User: The target is a Sel1 repeat protein from Sulfuritalea hydrogenivorans, possibly just one domain of it: MPRDDAQAVSLFRAAAEQGFAQAQSNLGFMLAEGRAVKRDYAAAKLLYEKAIEQGLPQAMMHLAVLYEKGRGVAQDDAQALTWYRRAAEAGYRPASQRLFAVYTNGQLGEQIDPVRAKLWADRVQ

The starting design is an 80-residue minibinder: SKMTVKIIAAILPELSEEIMLLYVLKEIAEDAGDEEKVEAIKAEIEKLEDKQYVVAKLLVEAIKANKAEEEAEGGEGEDQ

The two are predicted to dock like this:
Amino acid sequence: MPRDDAQAVSLFRAAAEQGFAQAQSNLGFMLAEGRAVKRDYAAAKLLYEKAIEQGLPQAMMHLAVLYEKGRGVAQDDAQALTWYRRAAEAGYRPASQRLFAVYTNGQLGEQIDPVRAKLWADRVQ
Amino acid sequence: SKMTVKIIAAILPELSEEIMLLYVLKEIAEDAGDEEKVEAIKAEIEKLEDKQYVVAKLLVEAIKANKAEEEAEGGEGEDQ
């Protein structure tokens, strides 16, 4: 019943080596969080980029978070926004939820914009 | 089989999207200072991450079984 994070890393690594984009993204997340592995933002970024090449929106959002928080890259709101938008435009609800918050609260260098916030909120459903 | 791998692999993205949505909602609740909601969301993430682990295990097992099947059939070597 309890999850074994070390085994989870091994499982995602095996599947990532077979080219599964979701496993590449999940392994990247475990590396970025340092879950049962030494934290490694550079390795995480490379895995996200492989998954992005396959069109996986989750990896686009993970990359956005790296730029938003300056993890392994220089902090950059414009880059973060670009990747959040790409993920949301691909129909990825978590990115639409993030953009809703951005325009509701005036974050990432954007002004409060209720019209745009509502457009993103409508996509979360 | 390749079909078994495809079926299991298709589950991972959907489950992973739900987990990520919960992470976004958790951050919003943290910013609002709603500690009770934060804890409820953390519990749900744990439950779904446990399920994600099981699915990943099934995927790796299916990949191994498919490779063994291809090797047993596969004196051919020229699959498309």

Where do the two meet?

Model: The structures and binding effects described here are all computed predictions, with nothing measured. The site is mostly helical. The binder's first helix runs from the target's Phe20 and Gln22, past Met61 and His62, to Tyr92, Arg93, Pro94 and Gln97. Its second helix lies against the target's N-terminal region, including Leu11 and Phe12. Each candidate is compared with the template, meaning the best design so far.

User: What does I28V do in the first helix?

Model: Predicted binding is essentially unchanged, so the template stays. The binder's Ile28 rests against the target's Gln97, while valine, one carbon smaller, makes no lasting contact. That bit of packing seems to be worth little.

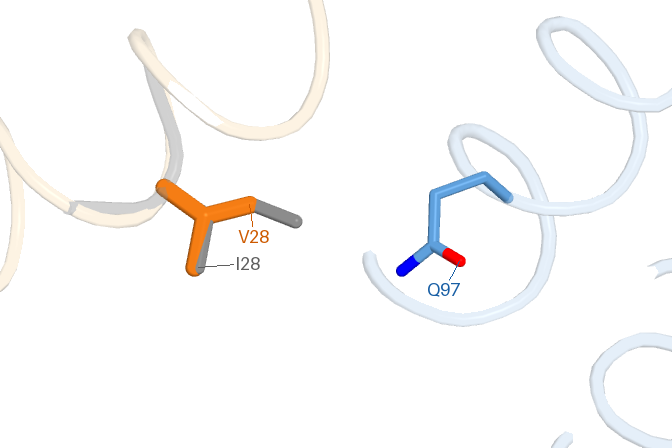
I28V beside the target's Gln97, with the old side chain in gray, the new one in orange and target residues in blue. Each close-up shows one of several predicted models, with close polar atoms joined by dashes; the discussion ignores those that don't recur across predictions.

User: And V24I, one turn earlier?

Model: This candidate comes out behind in the prediction. The binder's Val24 sits against the target's Pro94 and Gln97. Isoleucine keeps Pro94 and reaches Met61, but both it and the binder's Ile28 lose Gln97. The extra carbon may disturb how the helix seats, and valine is retained.

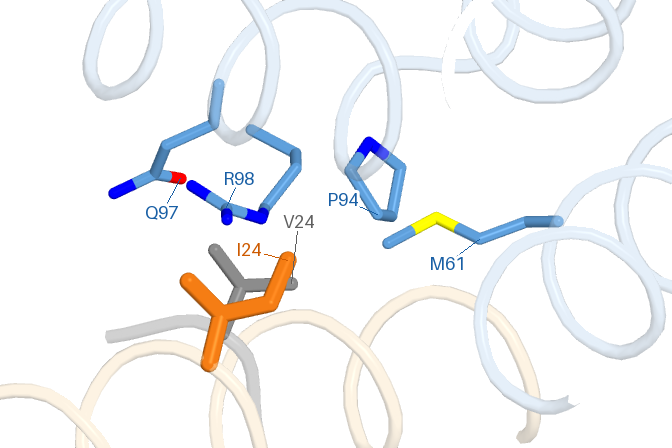
V24I with the target's Met61, Pro94, Gln97 and Arg98.

User: What about L12K?

Model: Predicted affinity falls sharply, so leucine stays. Both side chains lie against the target's Gln22, but with lysine the binder's Ser16 loses a backbone hydrogen bond to the target's Gln58. That hardly explains so large a drop; perhaps a charge is costly in a partly buried spot.

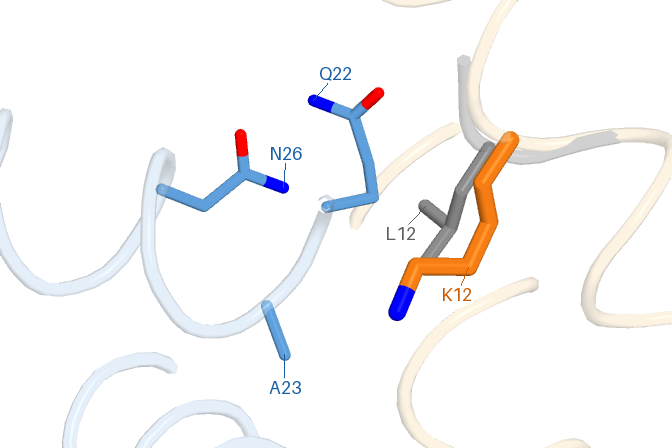
L12K with the target's Gln22, Ala23 and Asn26.

User: How does E17P fare together with I28V?

Model: Computed binding goes down, and neither edit is kept. The binder's Glu17 packs against the target's Tyr92 and Pro94, forms a salt bridge with Arg93 and hydrogen-bonds to its backbone. Proline preserves only the packing, and Val28 again lets go of Gln97. The binder's Glu18 also loses its bridge to Arg93, while Ser16 trades bonds to Gln22 and Gln58 for bonds to Tyr92. Since I28V alone is neutral, proline is the likelier cause.

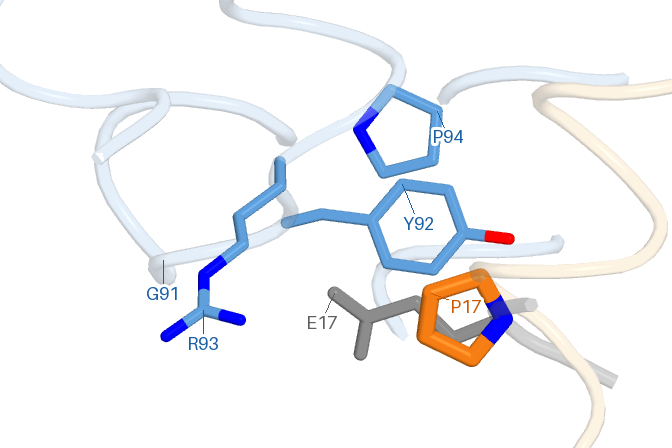
E17P with the target's Gly91, Tyr92, Arg93 and Pro94.

User: What happens with I28Q and Q52E, one in each helix?

Model: Predicted binding is improved, and both edits enter the template. The binder's Gln28 still packs against the target's Gln97, and its amide adds hydrogen bonds to that residue's side chain and backbone, which isoleucine cannot do. Glu52 keeps the contact with the target's Phe12 and gains a hydrogen bond to Asn26, although the binder's Ser16 loses its bond to Gln58. Polar partners plausibly suit these two target amides, but the credit cannot be divided between the edits.

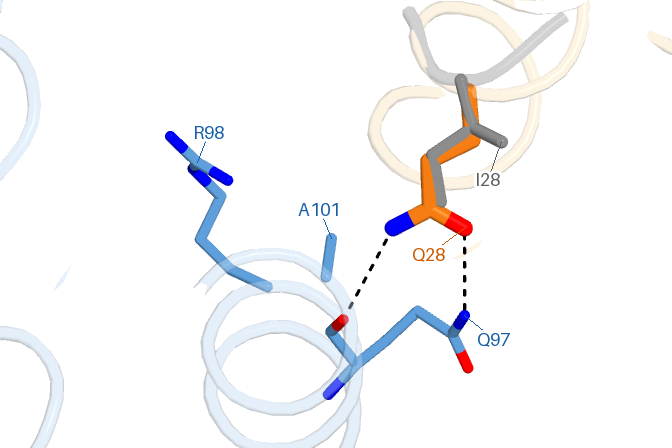
I28Q with the target's Gln97, Arg98 and Ala101.

User: How about E17D with E46R?

Model: The candidate is a far poorer predicted binder, and the template stands. The binder's Asp17 keeps the charge of glutamate but is shorter, holding only the target's Tyr92 and losing Arg93 and Pro94. In the second helix, Glu46 has a salt bridge and a backbone hydrogen bond with the target's Arg3, whereas arginine only grazes it. The binder's Tyr53 also slips off Asp4. Either edit could be responsible, and new contacts with the target's Gln58 and Phe29 evidently do not compensate.

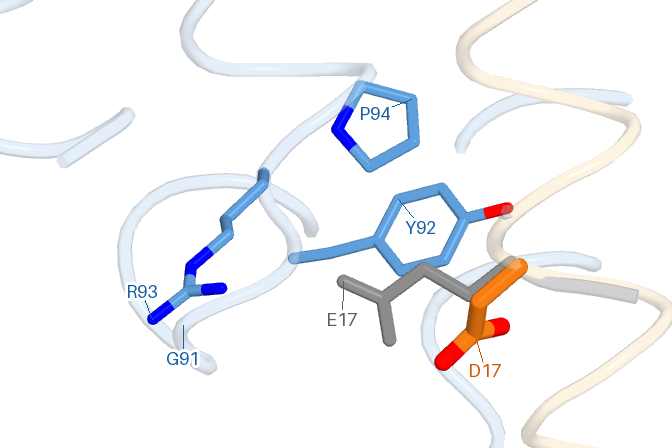
E17D with the target's Gly91, Tyr92, Arg93 and Pro94.

User: What is the effect of Y23E?

Model: Predicted affinity holds about level, and tyrosine stays. The binder's Tyr23 hydrogen-bonds to Arg35 in a target loop. Glutamate might be expected to pair with that arginine, yet it finds no stable partner, which suggests the original bond contributes little.

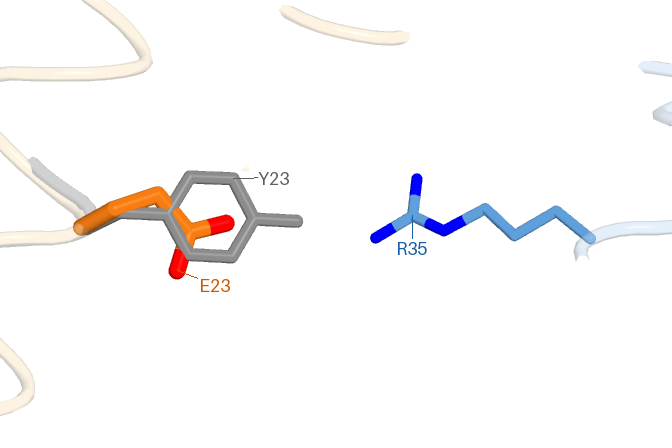
Y23E with the target's Arg35.

User: And P13S?

Model: It comes out ahead in the prediction and joins the template. The binder's Pro13 merely leans on the target's Gln22. Serine keeps that contact and adds a hydrogen bond, while the binder's Ser16 gains one to the target's Asn26. Small hydroxyl side chains appear well matched to this pair of amides, and removing proline may also relax the helix.

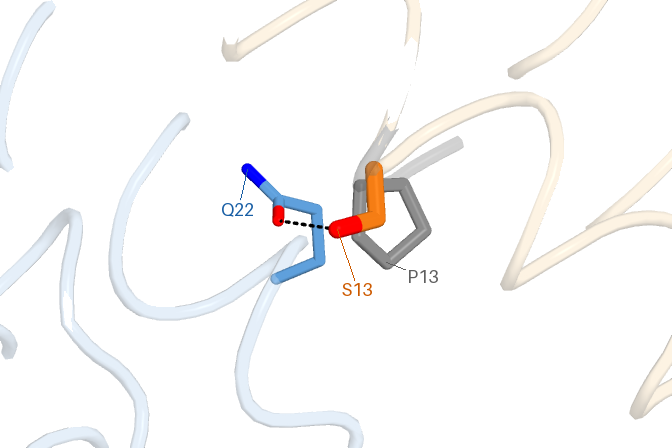
P13S with the target's Gln22.

User: What do L59T and I63F do in the second helix?

Model: Predicted binding is reduced, so both are dropped. The binder's Leu59 only brushes the target's Ala15, and threonine packs against Phe20 instead. Ile63 touches Ala15, Gln18 and Phe20, but phenylalanine gives up Ala15. Further back, the binder's Glu52 loses the target's Phe12 and Ala56 loses Leu11. The pair may shift the helix off this hydrophobic patch, though neither edit can be singled out.

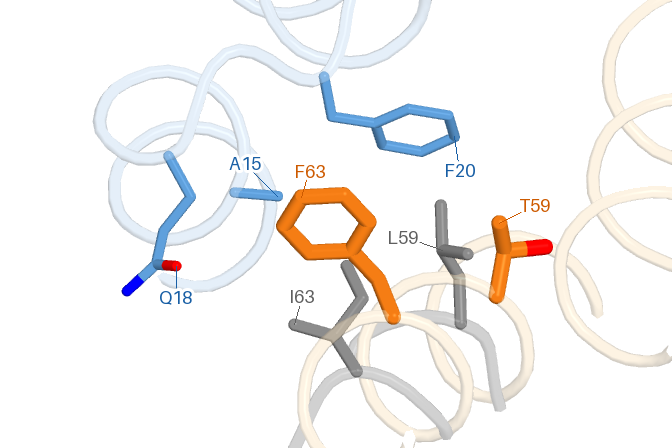
I63F and L59T with the target's Ala15, Gln18 and Phe20.

User: What about L21F?

Model: Computed binding hardly moves, and the template keeps leucine. The binder's Leu21 lies against the target's Arg93, Pro94 and Gln97. Phenylalanine keeps all three and also reaches Val124, so there seems to be room for a ring but no clear reward.

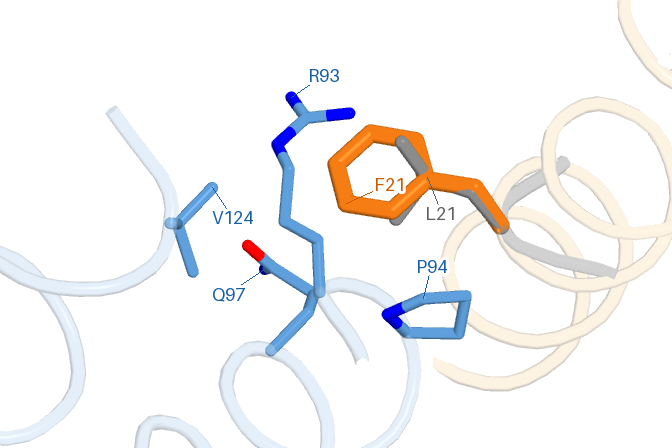
L21F with the target's Arg93, Pro94, Gln97 and Val124.

User: And E17P combined with L59M?

Model: Predicted affinity falls, leaving the template as it is. The binder's Met59 settles against the target's Ala15 and Phe20, more contact than leucine makes. Pro17, however, retains only Tyr92, losing Arg93 and Pro94. The binder's Leu21 and Val24 lose those same two residues respectively, and Ser13 loses its bond to Gln22. Proline is common to two weakened candidates and may distort the first helix, while methionine's own effect is unknown.

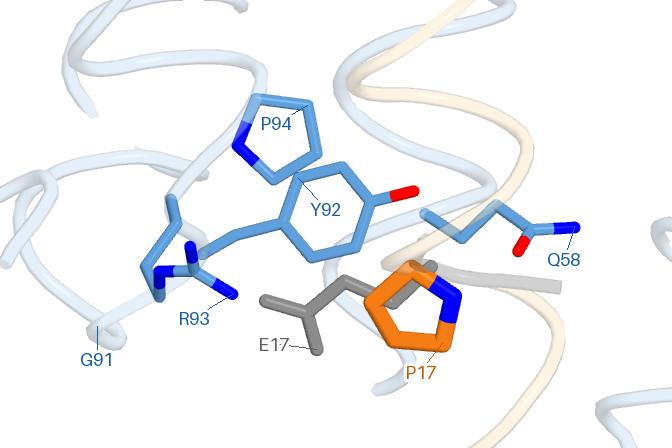
E17P with the target's Gln58, Gly91, Tyr92, Arg93 and Pro94.

User: What does I41L do?

Model: Predicted binding is about the same, and the edit is not carried forward. Neither side chain has a lasting contact with the target at this second-helix position, so a swap between similar hydrophobic residues has little to act on.

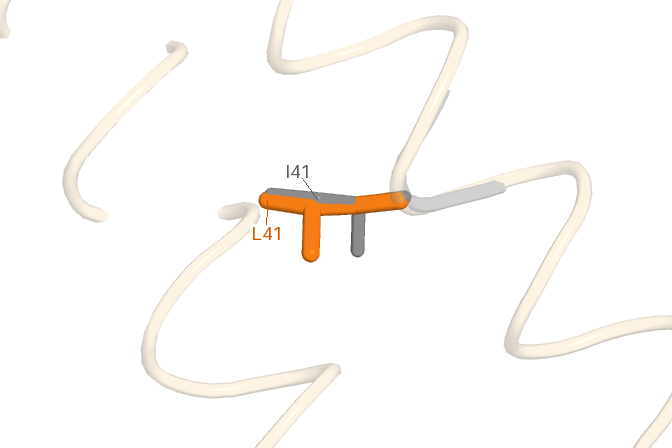
I41L, with no target residue near enough to be drawn.

User: How do E17R and Y23R fare together?

Model: The candidate roughly ties with the template in the prediction and does not replace it. The binder's Arg17 keeps the packing against the target's Tyr92 and Pro94, but puts a positive charge by Arg93 in place of the salt bridge. Arg23 packs against Phe29, as the template's tyrosine now does, and swaps the bond to Arg35 for another like-charge encounter. The binder's Leu21 also loses Arg93. The contacts do not explain the tie, though long, flexible side chains may pack while turning their charges toward water.

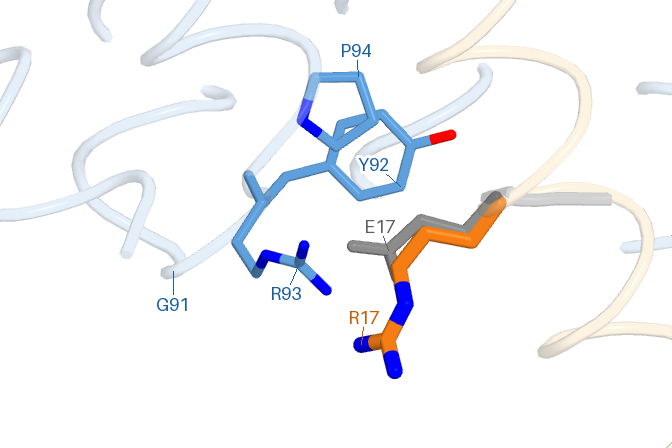
E17R with the target's Gly91, Tyr92, Arg93 and Pro94.

User: What happens with Y53V?

Model: Computed binding goes up, and valine becomes part of the template. In the second helix, the binder's Tyr53 touches the target's Asp4, Gln7, Ala8 and Leu11, with a hydrogen bond to Gln7. Valine only packs against Gln7 and Ala8, but the binder's Val60 now reaches the target's Ala14. Shedding the bulky ring may let the helix settle better, even with fewer contacts at the edited position.

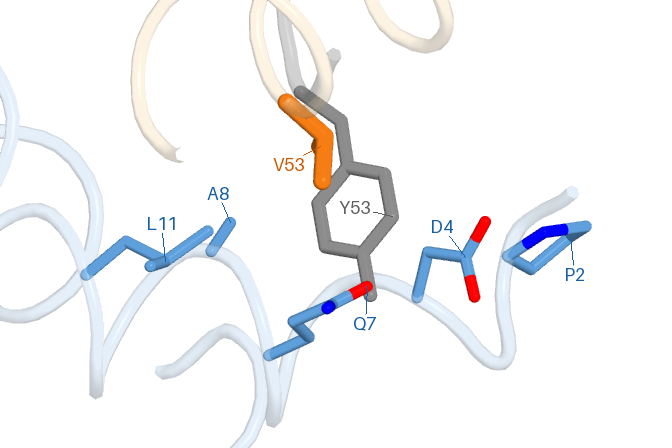
Y53V with the target's Pro2, Asp4, Gln7, Ala8 and Leu11.

User: And E46G?

Model: There is no real change in predicted affinity, so glutamate stays. In this template the binder's Glu46 no longer holds the target's Arg3, and glycine makes no lasting contact either. That earlier salt bridge appears dispensable here.

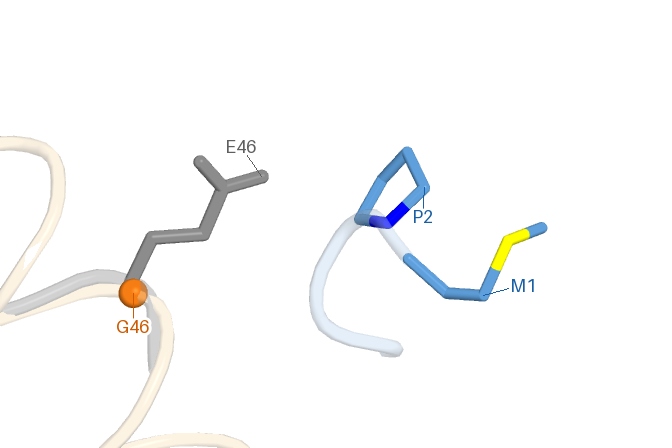
E46G with the target's Met1 and Pro2.

User: What about S16V with E18I?

Model: This pair comes out far behind in the prediction and is discarded. The binder's Ser16 hydrogen-bonds to the target's Gln22 and Asn26; valine has no hydroxyl and rests against Gln58 instead. Ile18 gives up the salt bridge from Glu18 to the target's Arg93 and gains nothing. The binder's Leu21 and Gln28 also lose packing against Arg93 and Gln97 respectively. Stripping polar partners from polar target residues probably explains the drop, though each edit's share is unknown.

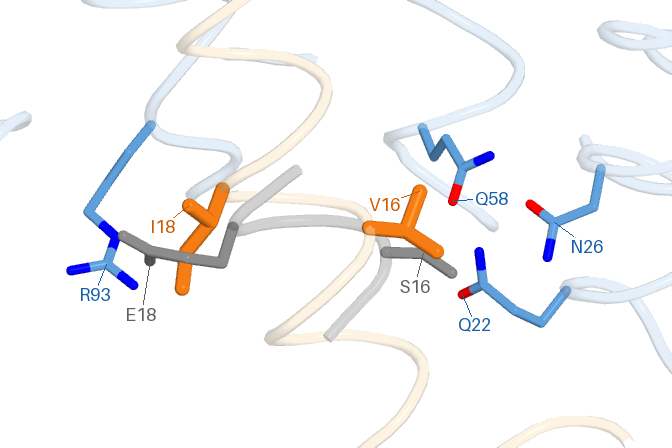
S16V and E18I with the target's Gln22, Asn26, Gln58 and Arg93.

User: And E17Y with K57Y?

Model: The candidate is a poorer predicted binder, and neither edit is adopted. The binder's Tyr57 packs against the target's Leu11 just as lysine does. Tyr17 keeps Tyr92 and Pro94 but loses the bonds to Arg93. The binder's Glu18 loses Arg93 too, and Leu21 loses both Arg93 and Gln97. A rigid ring at 17 may push its neighbours away, but the second edit leaves that uncertain.

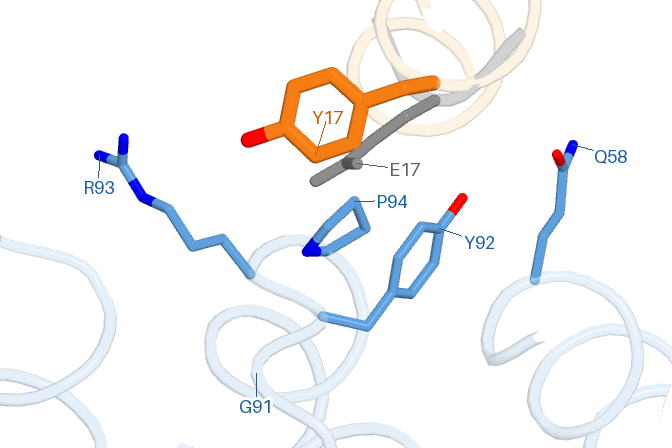
E17Y with the target's Gln58, Gly91, Tyr92, Arg93 and Pro94.

User: Which design is best overall?

Model: The template carrying P13S, I28Q, Q52E and Y53V is a far better predicted binder than the start, with a confidently modelled interface: SKMTVKIIAAILSELSEEIMLLYVLKEQAEDAGDEEKVEAIKAEIEKLEDKEVVVAKLLVEAIKANKAEEEAEGGEGEDQ

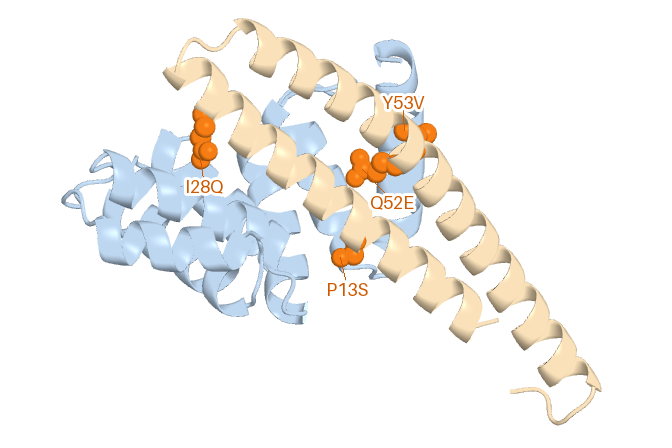
The whole final complex, with the target in pale blue, the binder in pale orange and side chains that differ from the start as orange spheres.

User: So what does this target want from a binder?

Model: The predictions favor polar partners for the target's amides: serines at binder positions 13 and 16 for Gln22 and Asn26, and, judged as a pair, Gln28 for Gln97 and Glu52 for Asn26. They also favor keeping the binder's Glu17 and Glu18 by the target's Arg93, although a candidate with arginine at 17 holds level.

Around these, modestly sized hydrophobic side chains suit the modelled interface. The binder's Leu12 lies by Gln22, Leu21 and Val24 by Pro94 and Gln97, Val53 by Gln7 and Ala8, and Ile63 by Phe20. The binder's Met20, Ala56 and Val60 add packing but are never varied, while positions 21, 23, 41 and 46 show some tolerance.

The predictions argue against lysine at 12 and extra bulk at 24 or 53. From paired edits only, they also disfavor proline, aspartate or tyrosine at 17, hydrophobic residues at 16 and 18, and threonine at 59 with phenylalanine at 63.